# Editing a nanobody against a Mesorhizobium AraC-family regulator

The starting design is a 112-residue nanobody aimed at an AraC family transcriptional regulator from Mesorhizobium, possibly one domain of it. Structures and binding effects alike are a prediction model's presumably reasonable guesses, not measurements.

Target sequence: MRGFLTSGEDDDQETVQRWEPVEDLPQAACQVWRLRSDNQFELTVEGNFFIGTSERTLKIDFHRVLAISAHDDMLGLAHVRDGGSIPLIDPGTQVTYRWPILRVENSHWLRSIPGPTDDCSHFLLLSLECTVEVIAREAIAAWI
Starting design: EVQLVESGGGLVQAGGSLRLSCVASGIDLSKYSMAWYRQPPGNERDWVATIKRRGTIYADSVKGRFTVSRDNAKNTLYLQMNSLEPEDTATYYCWDFLRQIWGQGTLVTVSS

This is the structural model for those sequences.
Amino acid sequence: MRGFLTSGEDDDQETVQRWEPVEDLPQAACQVWRLRSDNQFELTVEGNFFIGTSERTLKIDFHRVLAISAHDDMLGLAHVRDGGSIPLIDPGTQVTYRWPILRVENSHWLRSIPGPTDDCSHFLLLSLECTVEVIAREAIAAWI
Amino acid sequence: EVQLVESGGGLVQAGGSLRLSCVASGIDLSKYSMAWYRQPPGNERDWVATIKRRGTIYADSVKGRFTVSRDNAKNTLYLQMNSLEPEDTATYYCWDFLRQIWGQGTLVTVSS
Repeated sequence: MRGFLTSGEDDDQETVQRWEPVEDLPQAACQVWRLRSDNQFELTVEGNFFIGTSERTLKIDFHRVLAISAHDDMLGLAHVRDGGSIPLIDPGTQVTYRWPILRVENSHWLRSIPGPTDDCSHFLLLSLECTVEVIAREAIAAWI
Repeated sequence: EVQLVESGGGLVQAGGSLRLSCVASGIDLSKYSMAWYRQPPGNERDWVATIKRRGTIYADSVKGRFTVSRDNAKNTLYLQMNSLEPEDTATYYCWDFLRQIWGQGTLVTVSS
């Protein structure tokens, strides 16, 4: 039961990096992520973007899903995860992100899941309305 | 085509009030996050407030004095400005985060 604290926390800090599951992903805000799941192992997420004057929907199919978390973005939690390093559309505002699709490195959440997780990734999806986090083994994206 | 048109600016005495309007065409404002920004003379644009579907966030300098609202029937975003101060003098813009478009602005001048 008793754990022991270590001094190695700086080596183990979570960071984020931009994930580009499609080649033409713009540096643009996503308005909202919409979630649909038919079973506990699959998650479909759709996000709307504007490319030029056209509204486009990006669909991301997550497979072999281990965990899902979704939050109202009014809590502001996503922008503090990486110490403010996520680029914003307008410097000086903290409500819009240029990189709405990210991967979390050194994920504490992923490490907390029992069992083999070597082939898993922690995905972080930001939008103007909500934040969605997914731990899954596979993710496939396409414009629809 | 999508357009944002601000109006309601003018000259007002310190302590006074104004209501600005941003009328949108070509988009449904009720579906999107919008913001007000202002550009004081000779300075860069500053963020004023953001309205999201579930709430509104204000810059510290305007909290308690400014209120953002939305009239979905008129497709219009409002900025109610009370207790105006000379430092509120600026051209005010509405902003569409998703399409990254500005209106043309409306000038507010607050005299002491």

Numbering runs sequentially along each chain. In the starting model, CDR3 covers the middle of the site: the binder's Phe97 rests on the target's Val95, Thr96 and Leu128, and its Leu98 on Gln31, Phe49 and Phe50. CDR2 reaches Met74 through Lys52 and Ile57, while CDR1 meets Gln31, Leu128 and Glu129. This design is the first baseline.

## 1. Arginine 99 to tryptophan

This mutant changes one CDR3 residue. In the baseline, Arg99 lies against the target's Phe50.

Bottom line on arginine 99 to tryptophan: poorer predicted binding, so the baseline stays. The model does not place Trp99 reliably, leaving no new contacts to read. Losing arginine's positive charge and polarity may be the cost.

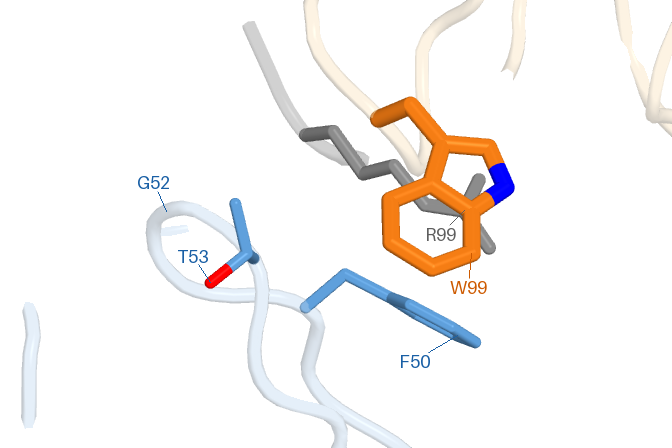
Arginine 99 to tryptophan near the target's Phe50, Gly52 and Thr53, with the old side chain gray, the new one orange and target residues blue. Dashes in these pictures mark polar contacts in a single prediction; some don't hold up in repeat predictions, and the text doesn't count them.

## 2. Lysine 31 to leucine, arginine 54 to serine

One edit is in CDR1, the other in CDR2. Lys31 makes a backbone hydrogen bond to the target's Gln31; Arg54 only grazes Asp72, Met74 and Glu129.

In comparison to the baseline, the binder carrying both edits shows a predicted loss of affinity for the target, and is set aside. Neither new side chain is placed with confidence. Both edits remove positive charge near an acidic patch, a plausible but unproven cause.

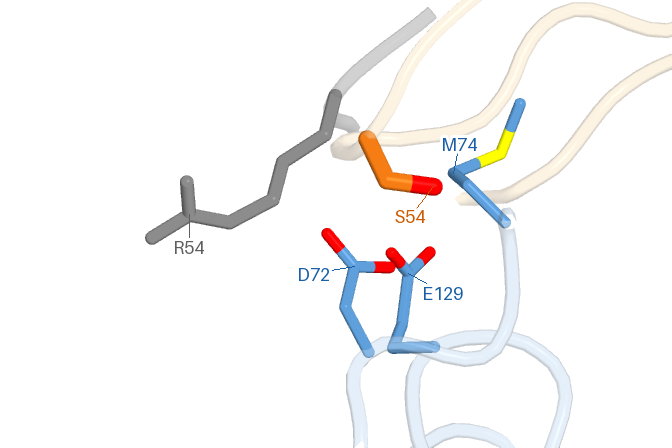
Arginine 54 to serine, laid onto the earlier design's pose, near the target's Asp72, Met74 and Glu129.

## 3. Tryptophan 95 to tyrosine

Trp95, at the start of CDR3, packs against the target's Ile89. The edit swaps one aromatic side chain for a smaller, more polar one.

The tryptophan 95 to tyrosine variant binds the target about equally, by prediction, and the baseline is kept. Tyr95 holds no steady contact, and two neighbors also let go: Tyr37 from Asp90 and Ile57 from Met74. The contacts alone don't explain why so little changes.

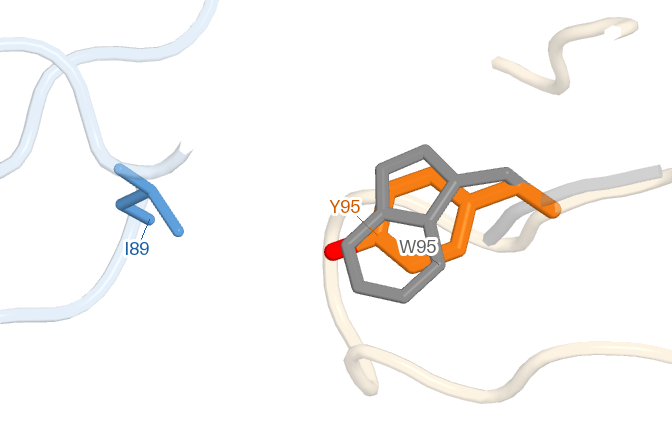
Tryptophan 95 to tyrosine near the target's Ile89.

## 4. Lysine 52 to tryptophan, arginine 99 to isoleucine

In CDR2, Lys52 packs on the target's Met74 and its side chain hydrogen-bonds to the backbone of Leu128. In CDR3, Arg99 again covers Phe50.

This pair is expected to weaken binding greatly, and the baseline stands. Neither replacement settles into a trustworthy position. Both edits trade a charged side chain for a hydrophobic one, which probably suits these positions badly, though the damage can't be divided between them.

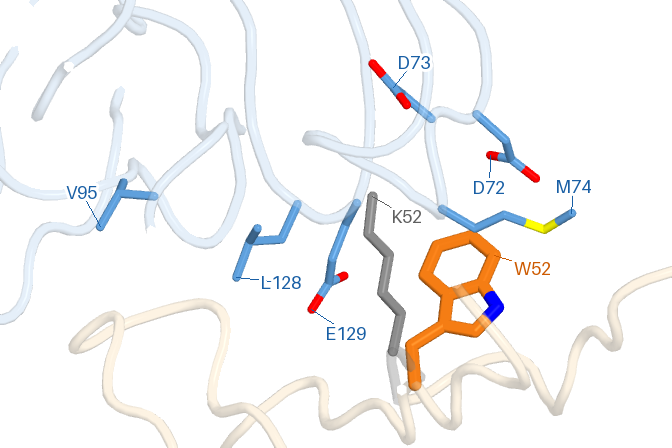
Lysine 52 to tryptophan near the target's Asp72, Asp73, Met74 and Leu128.

## 5. Leucine 98 to isoleucine, arginine 99 to tyrosine

These CDR3 neighbors both face the target's Phe50; Leu98 also touches Gln31 and Phe49.

Variant leucine 98 to isoleucine with arginine 99 to tyrosine on the binder: predicted affinity sharply decreased relative to the baseline, which is retained. The model is unsure of both new side chains. Isoleucine is as hydrophobic as leucine but shaped differently, and tyrosine lacks arginine's charge; either could contribute.

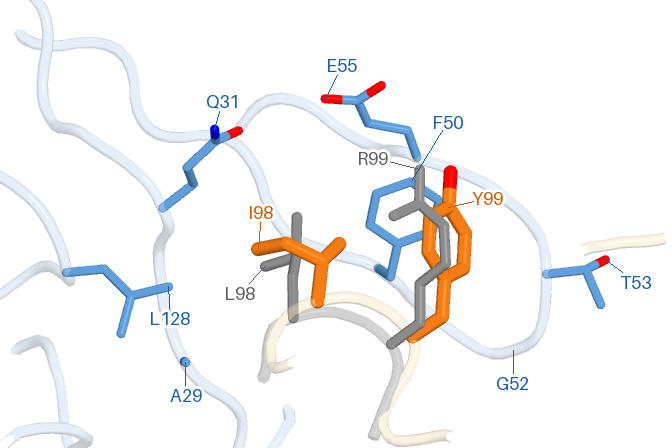
Leucine 98 to isoleucine and arginine 99 to tyrosine, laid onto the earlier design's pose, near the target's Gln31, Phe50 and Glu55.

## 6. Arginine 99 to tryptophan, glutamine 100 to serine

The tryptophan edit returns with a partner. Arg99 touches the target's Phe50, and Gln100 packs on Ile89.

Bottom line on this pair: poorer predicted binding, and no change of baseline. Neither side chain has a dependable position. Since the tryptophan edit alone is also predicted to be worse, the serine need not be to blame.

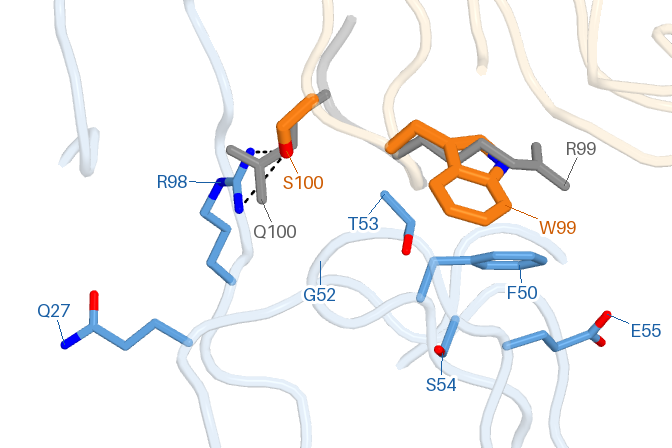
Arginine 99 to tryptophan and glutamine 100 to serine near the target's Phe50, Gly52 and Glu55.

## 7. Arginine 99 to valine

Here position 99 changes alone, from a long charged side chain over the target's Phe50 to a short hydrophobic one.

In comparison to the baseline, the binder carrying arginine 99 to valine shows a predicted loss of affinity for the target, so it goes no further. Val99 is not confidently placed. With tryptophan also worse alone, hydrophobic character, rather than size, looks like the shared problem.

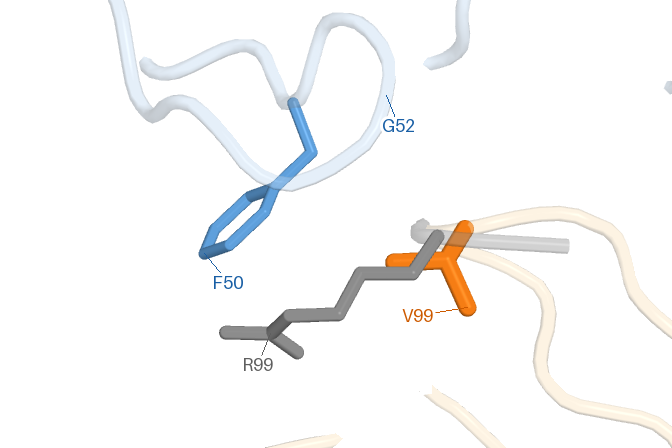
Arginine 99 to valine near the target's Phe50 and Gly52.

## 8. Serine 33 to alanine, leucine 98 to aspartate

Ser33, in CDR1, packs on the target's Leu128 and hydrogen-bonds to Glu129. Leu98 covers Gln31, Phe49 and Phe50.

The double mutant binds the target much worse, probably, and the baseline holds. Neither new residue is modelled with confidence. A negative charge beside two phenylalanines is a likely burden, and alanine cannot replace serine's side-chain hydrogen bond, but the effects are not separated.

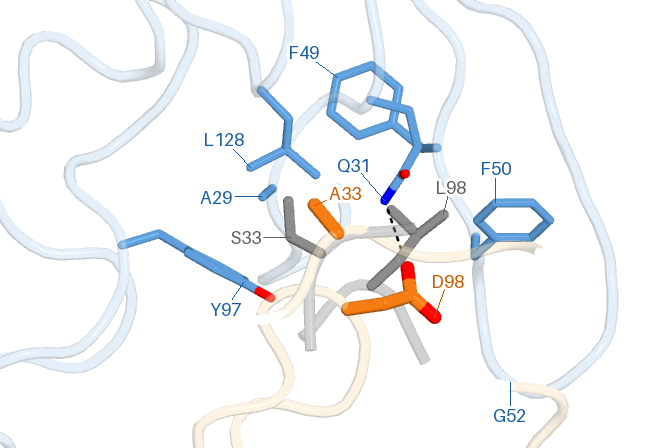
Serine 33 to alanine and leucine 98 to aspartate near the target's Gln31, Phe49, Phe50 and Leu128.

## 9. Leucine 98 to phenylalanine

Leu98 is edited alone, from an aliphatic side chain to an aromatic one. It starts from contacts with the target's Gln31, Phe49 and Phe50.

Leucine 98 to phenylalanine is expected to improve binding, and this mutant becomes the new baseline. Phe98 keeps all three contacts and adds Asn48 and Glu55. The larger aromatic surface probably fills this phenylalanine-lined patch better.

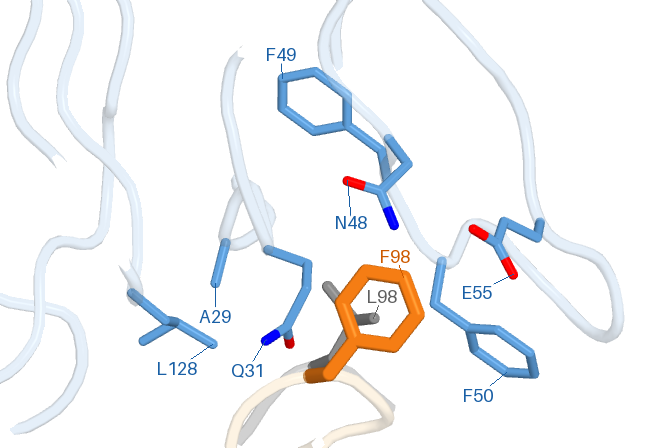
Leucine 98 to phenylalanine near the target's Gln31, Asn48, Phe49, Phe50 and Glu55.

## 10. Threonine 50 to tryptophan, lysine 52 to tryptophan

Both edits put a large aromatic side chain in CDR2. In the new baseline, Thr50 just brushes the target's Val95, while Lys52 forms a salt bridge with Asp73.

Variant threonine 50 to tryptophan with lysine 52 to tryptophan on the binder: predicted affinity strongly decreased relative to the baseline, which remains in place. Neither tryptophan is reliably positioned. Losing the lysine's charge opposite an aspartate is a reasonable suspect, with added bulk another.

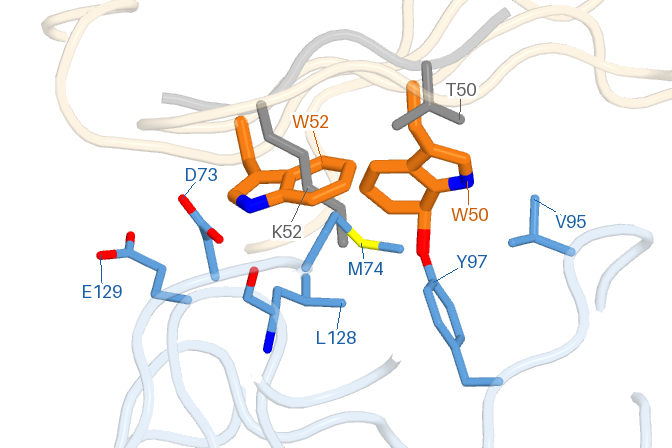
Threonine 50 to tryptophan and lysine 52 to tryptophan near the target's Asp73, Met74, Val95 and Leu128.

## 11. Lysine 52 to asparagine, arginine 54 to tyrosine

Two positive CDR2 residues become neutral. Lys52 pairs with the target's Asp73; Arg54 packs on Asp72 and forms a salt bridge with it.

Bottom line on this pair: much poorer predicted binding, with the baseline unchanged. The new side chains have no firm placement. Asparagine and tyrosine are polar but uncharged, so neither can restore a salt bridge, the likeliest reason for the loss.

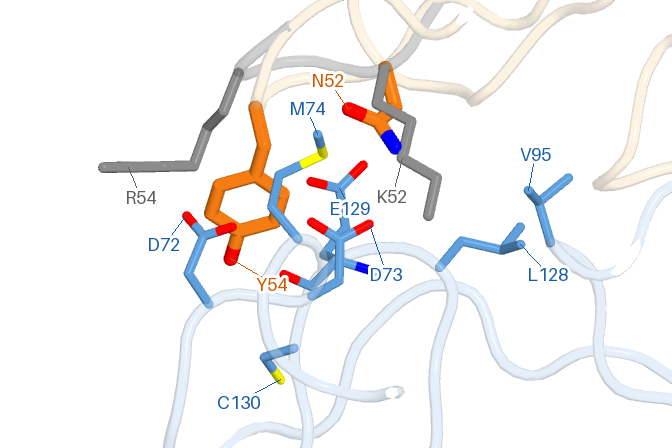
Lysine 52 to asparagine and arginine 54 to tyrosine, laid onto the earlier design's pose, near the target's Asp72, Asp73 and Met74.

## 12. Phenylalanine 97 to tyrosine, arginine 99 to histidine

These CDR3 edits flank Phe98. The binder's Phe97 packs on the target's Thr96 and Leu128, and Arg99 on Phe50.

In comparison to the baseline, the binder carrying both edits shows a large predicted gain in affinity for the target, and becomes the baseline. The binder's Tyr97 now packs on the target's Val95, Tyr97 and Leu128, with a backbone hydrogen bond to that target tyrosine; His99 stays on Phe50. The pose shifts, bringing Arg45 to Gln94, Trp47 to His79 and Trp95 to Thr93, while Tyr37 leaves Thr93 and Ile57 leaves Met74. Aromatic, partly polar side chains seem to suit this mixed surface, but the credit can't be split.

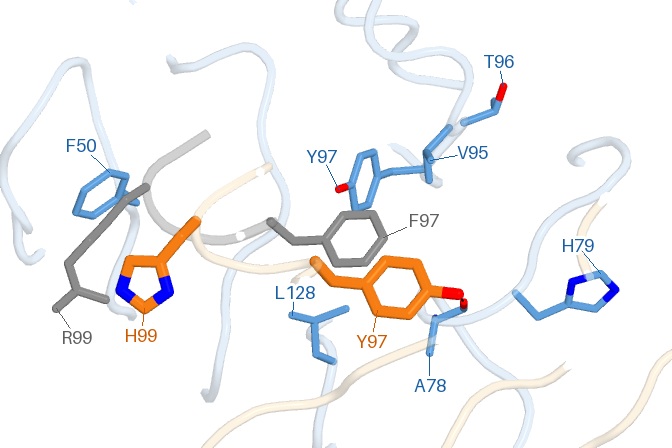
Phenylalanine 97 to tyrosine and arginine 99 to histidine near the target's Phe50, Val95, Tyr97 and Leu128.

## 13. Isoleucine 57 to tyrosine

In the shifted pose, Ile57 at the end of CDR2 packs on the target's Leu75 and His79. The edit gives it a larger, more polar side chain.

The isoleucine 57 to tyrosine variant binds the target worse, probably, and the baseline is kept. Tyr57 finds no lasting contact, the pose moves again, and Arg45, Trp47 and Trp95 lose Gln94, His79 and Thr93. Tyrosine's extra bulk may be hard to accommodate here.

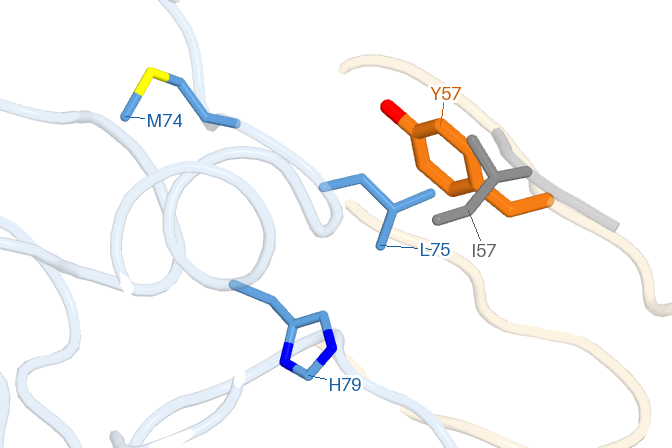
Isoleucine 57 to tyrosine near the target's Met74, Leu75 and His79.

## 14. Isoleucine 57 to valine, phenylalanine 98 to leucine

The first edit trims Ile57, which sits on the target's Leu75 and His79. The second returns position 98 to leucine, where Phe98 touches Gln31, Asn48, Phe49, Phe50 and Glu55.

Together these edits are expected to weaken binding severely, and the baseline survives. Leu98 keeps only Phe50, and Val57 moves to Met74. Trp47 and Thr50 also gain Met74, and Lys52 a salt bridge with Asp72, but Tyr32 loses Gln31, Arg45 loses Gln94 and Trp47 loses His79. The smaller, non-aromatic Leu98 probably contributes, though valine's share is unknown.

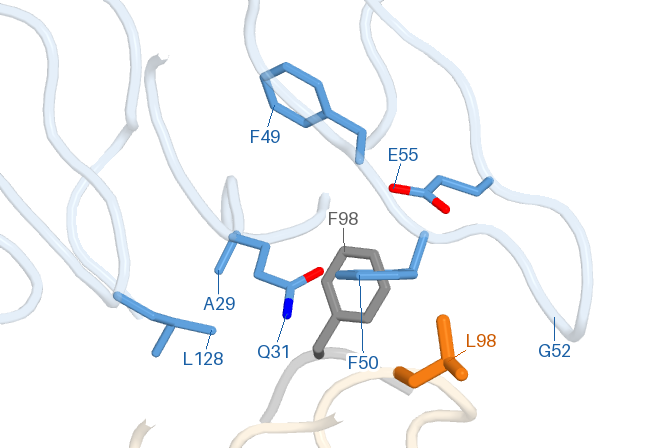
Phenylalanine 98 to leucine near the target's Gln31, Phe49, Phe50 and Glu55.

## 15. Arginine 53 to leucine, arginine 54 to lysine

Both edits are in CDR2. Arg53 barely meets the target's Glu129, while Arg54 forms a salt bridge with Asp72.

Variant arginine 53 to leucine with arginine 54 to lysine on the binder: predicted affinity increased relative to the baseline, which it replaces. Leu53 packs on Glu129 and makes a backbone hydrogen bond to it; Lys54 gives up the salt bridge and only skims Glu129. Elsewhere, Tyr32 gains a hydrogen bond to Glu55, and Ser33 gains them to Gln31 from both backbone and side chain. Lys31 loses its backbone bond to Gln31, and Lys52 its bonds to the backbones of Asp73 and Leu128. The new hydrogen bonds may outweigh those lost, but neither edit can be credited alone.

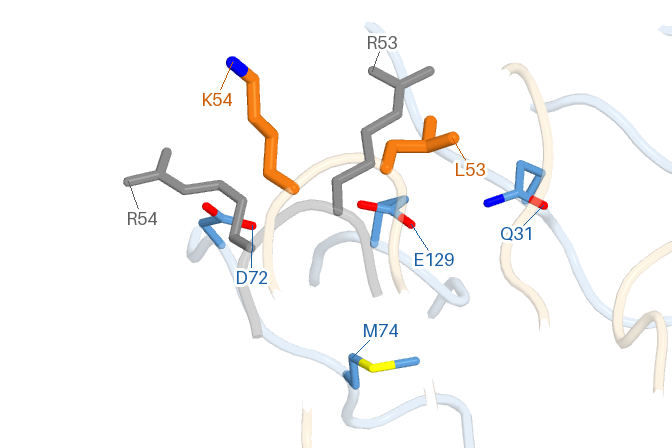
Arginine 53 to leucine and arginine 54 to lysine near the target's Gln31, Asp72, Met74 and Glu129.

## The final design

The last mutant is the overall best, predicted to bind far better than the starting design. It carries five edits: leucine at 53, lysine at 54, tyrosine at 97, phenylalanine at 98 and histidine at 99.

Final design: EVQLVESGGGLVQAGGSLRLSCVASGIDLSKYSMAWYRQPPGNERDWVATIKLKGTIYADSVKGRFTVSRDNAKNTLYLQMNSLEPEDTATYYCWDYFHQIWGQGTLVTVSS

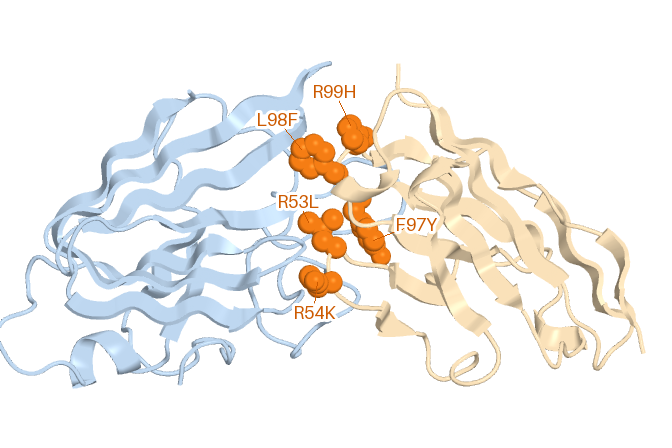
The whole final complex, with the target pale blue, the binder pale orange and the side chains that differ from the start shown as orange spheres.

## What this target wants from a binder

The predictions favor a CDR3 built around an aromatic residue at 98, set against the target's Gln31, Asn48, Phe49, Phe50 and Glu55. Phenylalanine beats leucine there in a single-edit comparison, the clearest lesson here; isoleucine and aspartate fare badly, but only alongside other edits. Beside it, tyrosine at 97 and histidine at 99 work well as a pair. Position 99 is best kept from plainly hydrophobic side chains, since tryptophan and valine each hurt alone.

In CDR2, the predictions favor keeping Lys52 near Asp72 and Asp73: every replacement tried is much worse, though always with a second edit. Position 54 appears to prefer a positive charge, as lysine is accepted where serine and tyrosine accompany losses, again in pairs. Leucine at 53 is promising but untested alone. Ile57 is better left than enlarged to tyrosine. In CDR1, Ser33 is worth keeping for its hydrogen bonds to Gln31 and Glu129, though its own contribution remains unisolated.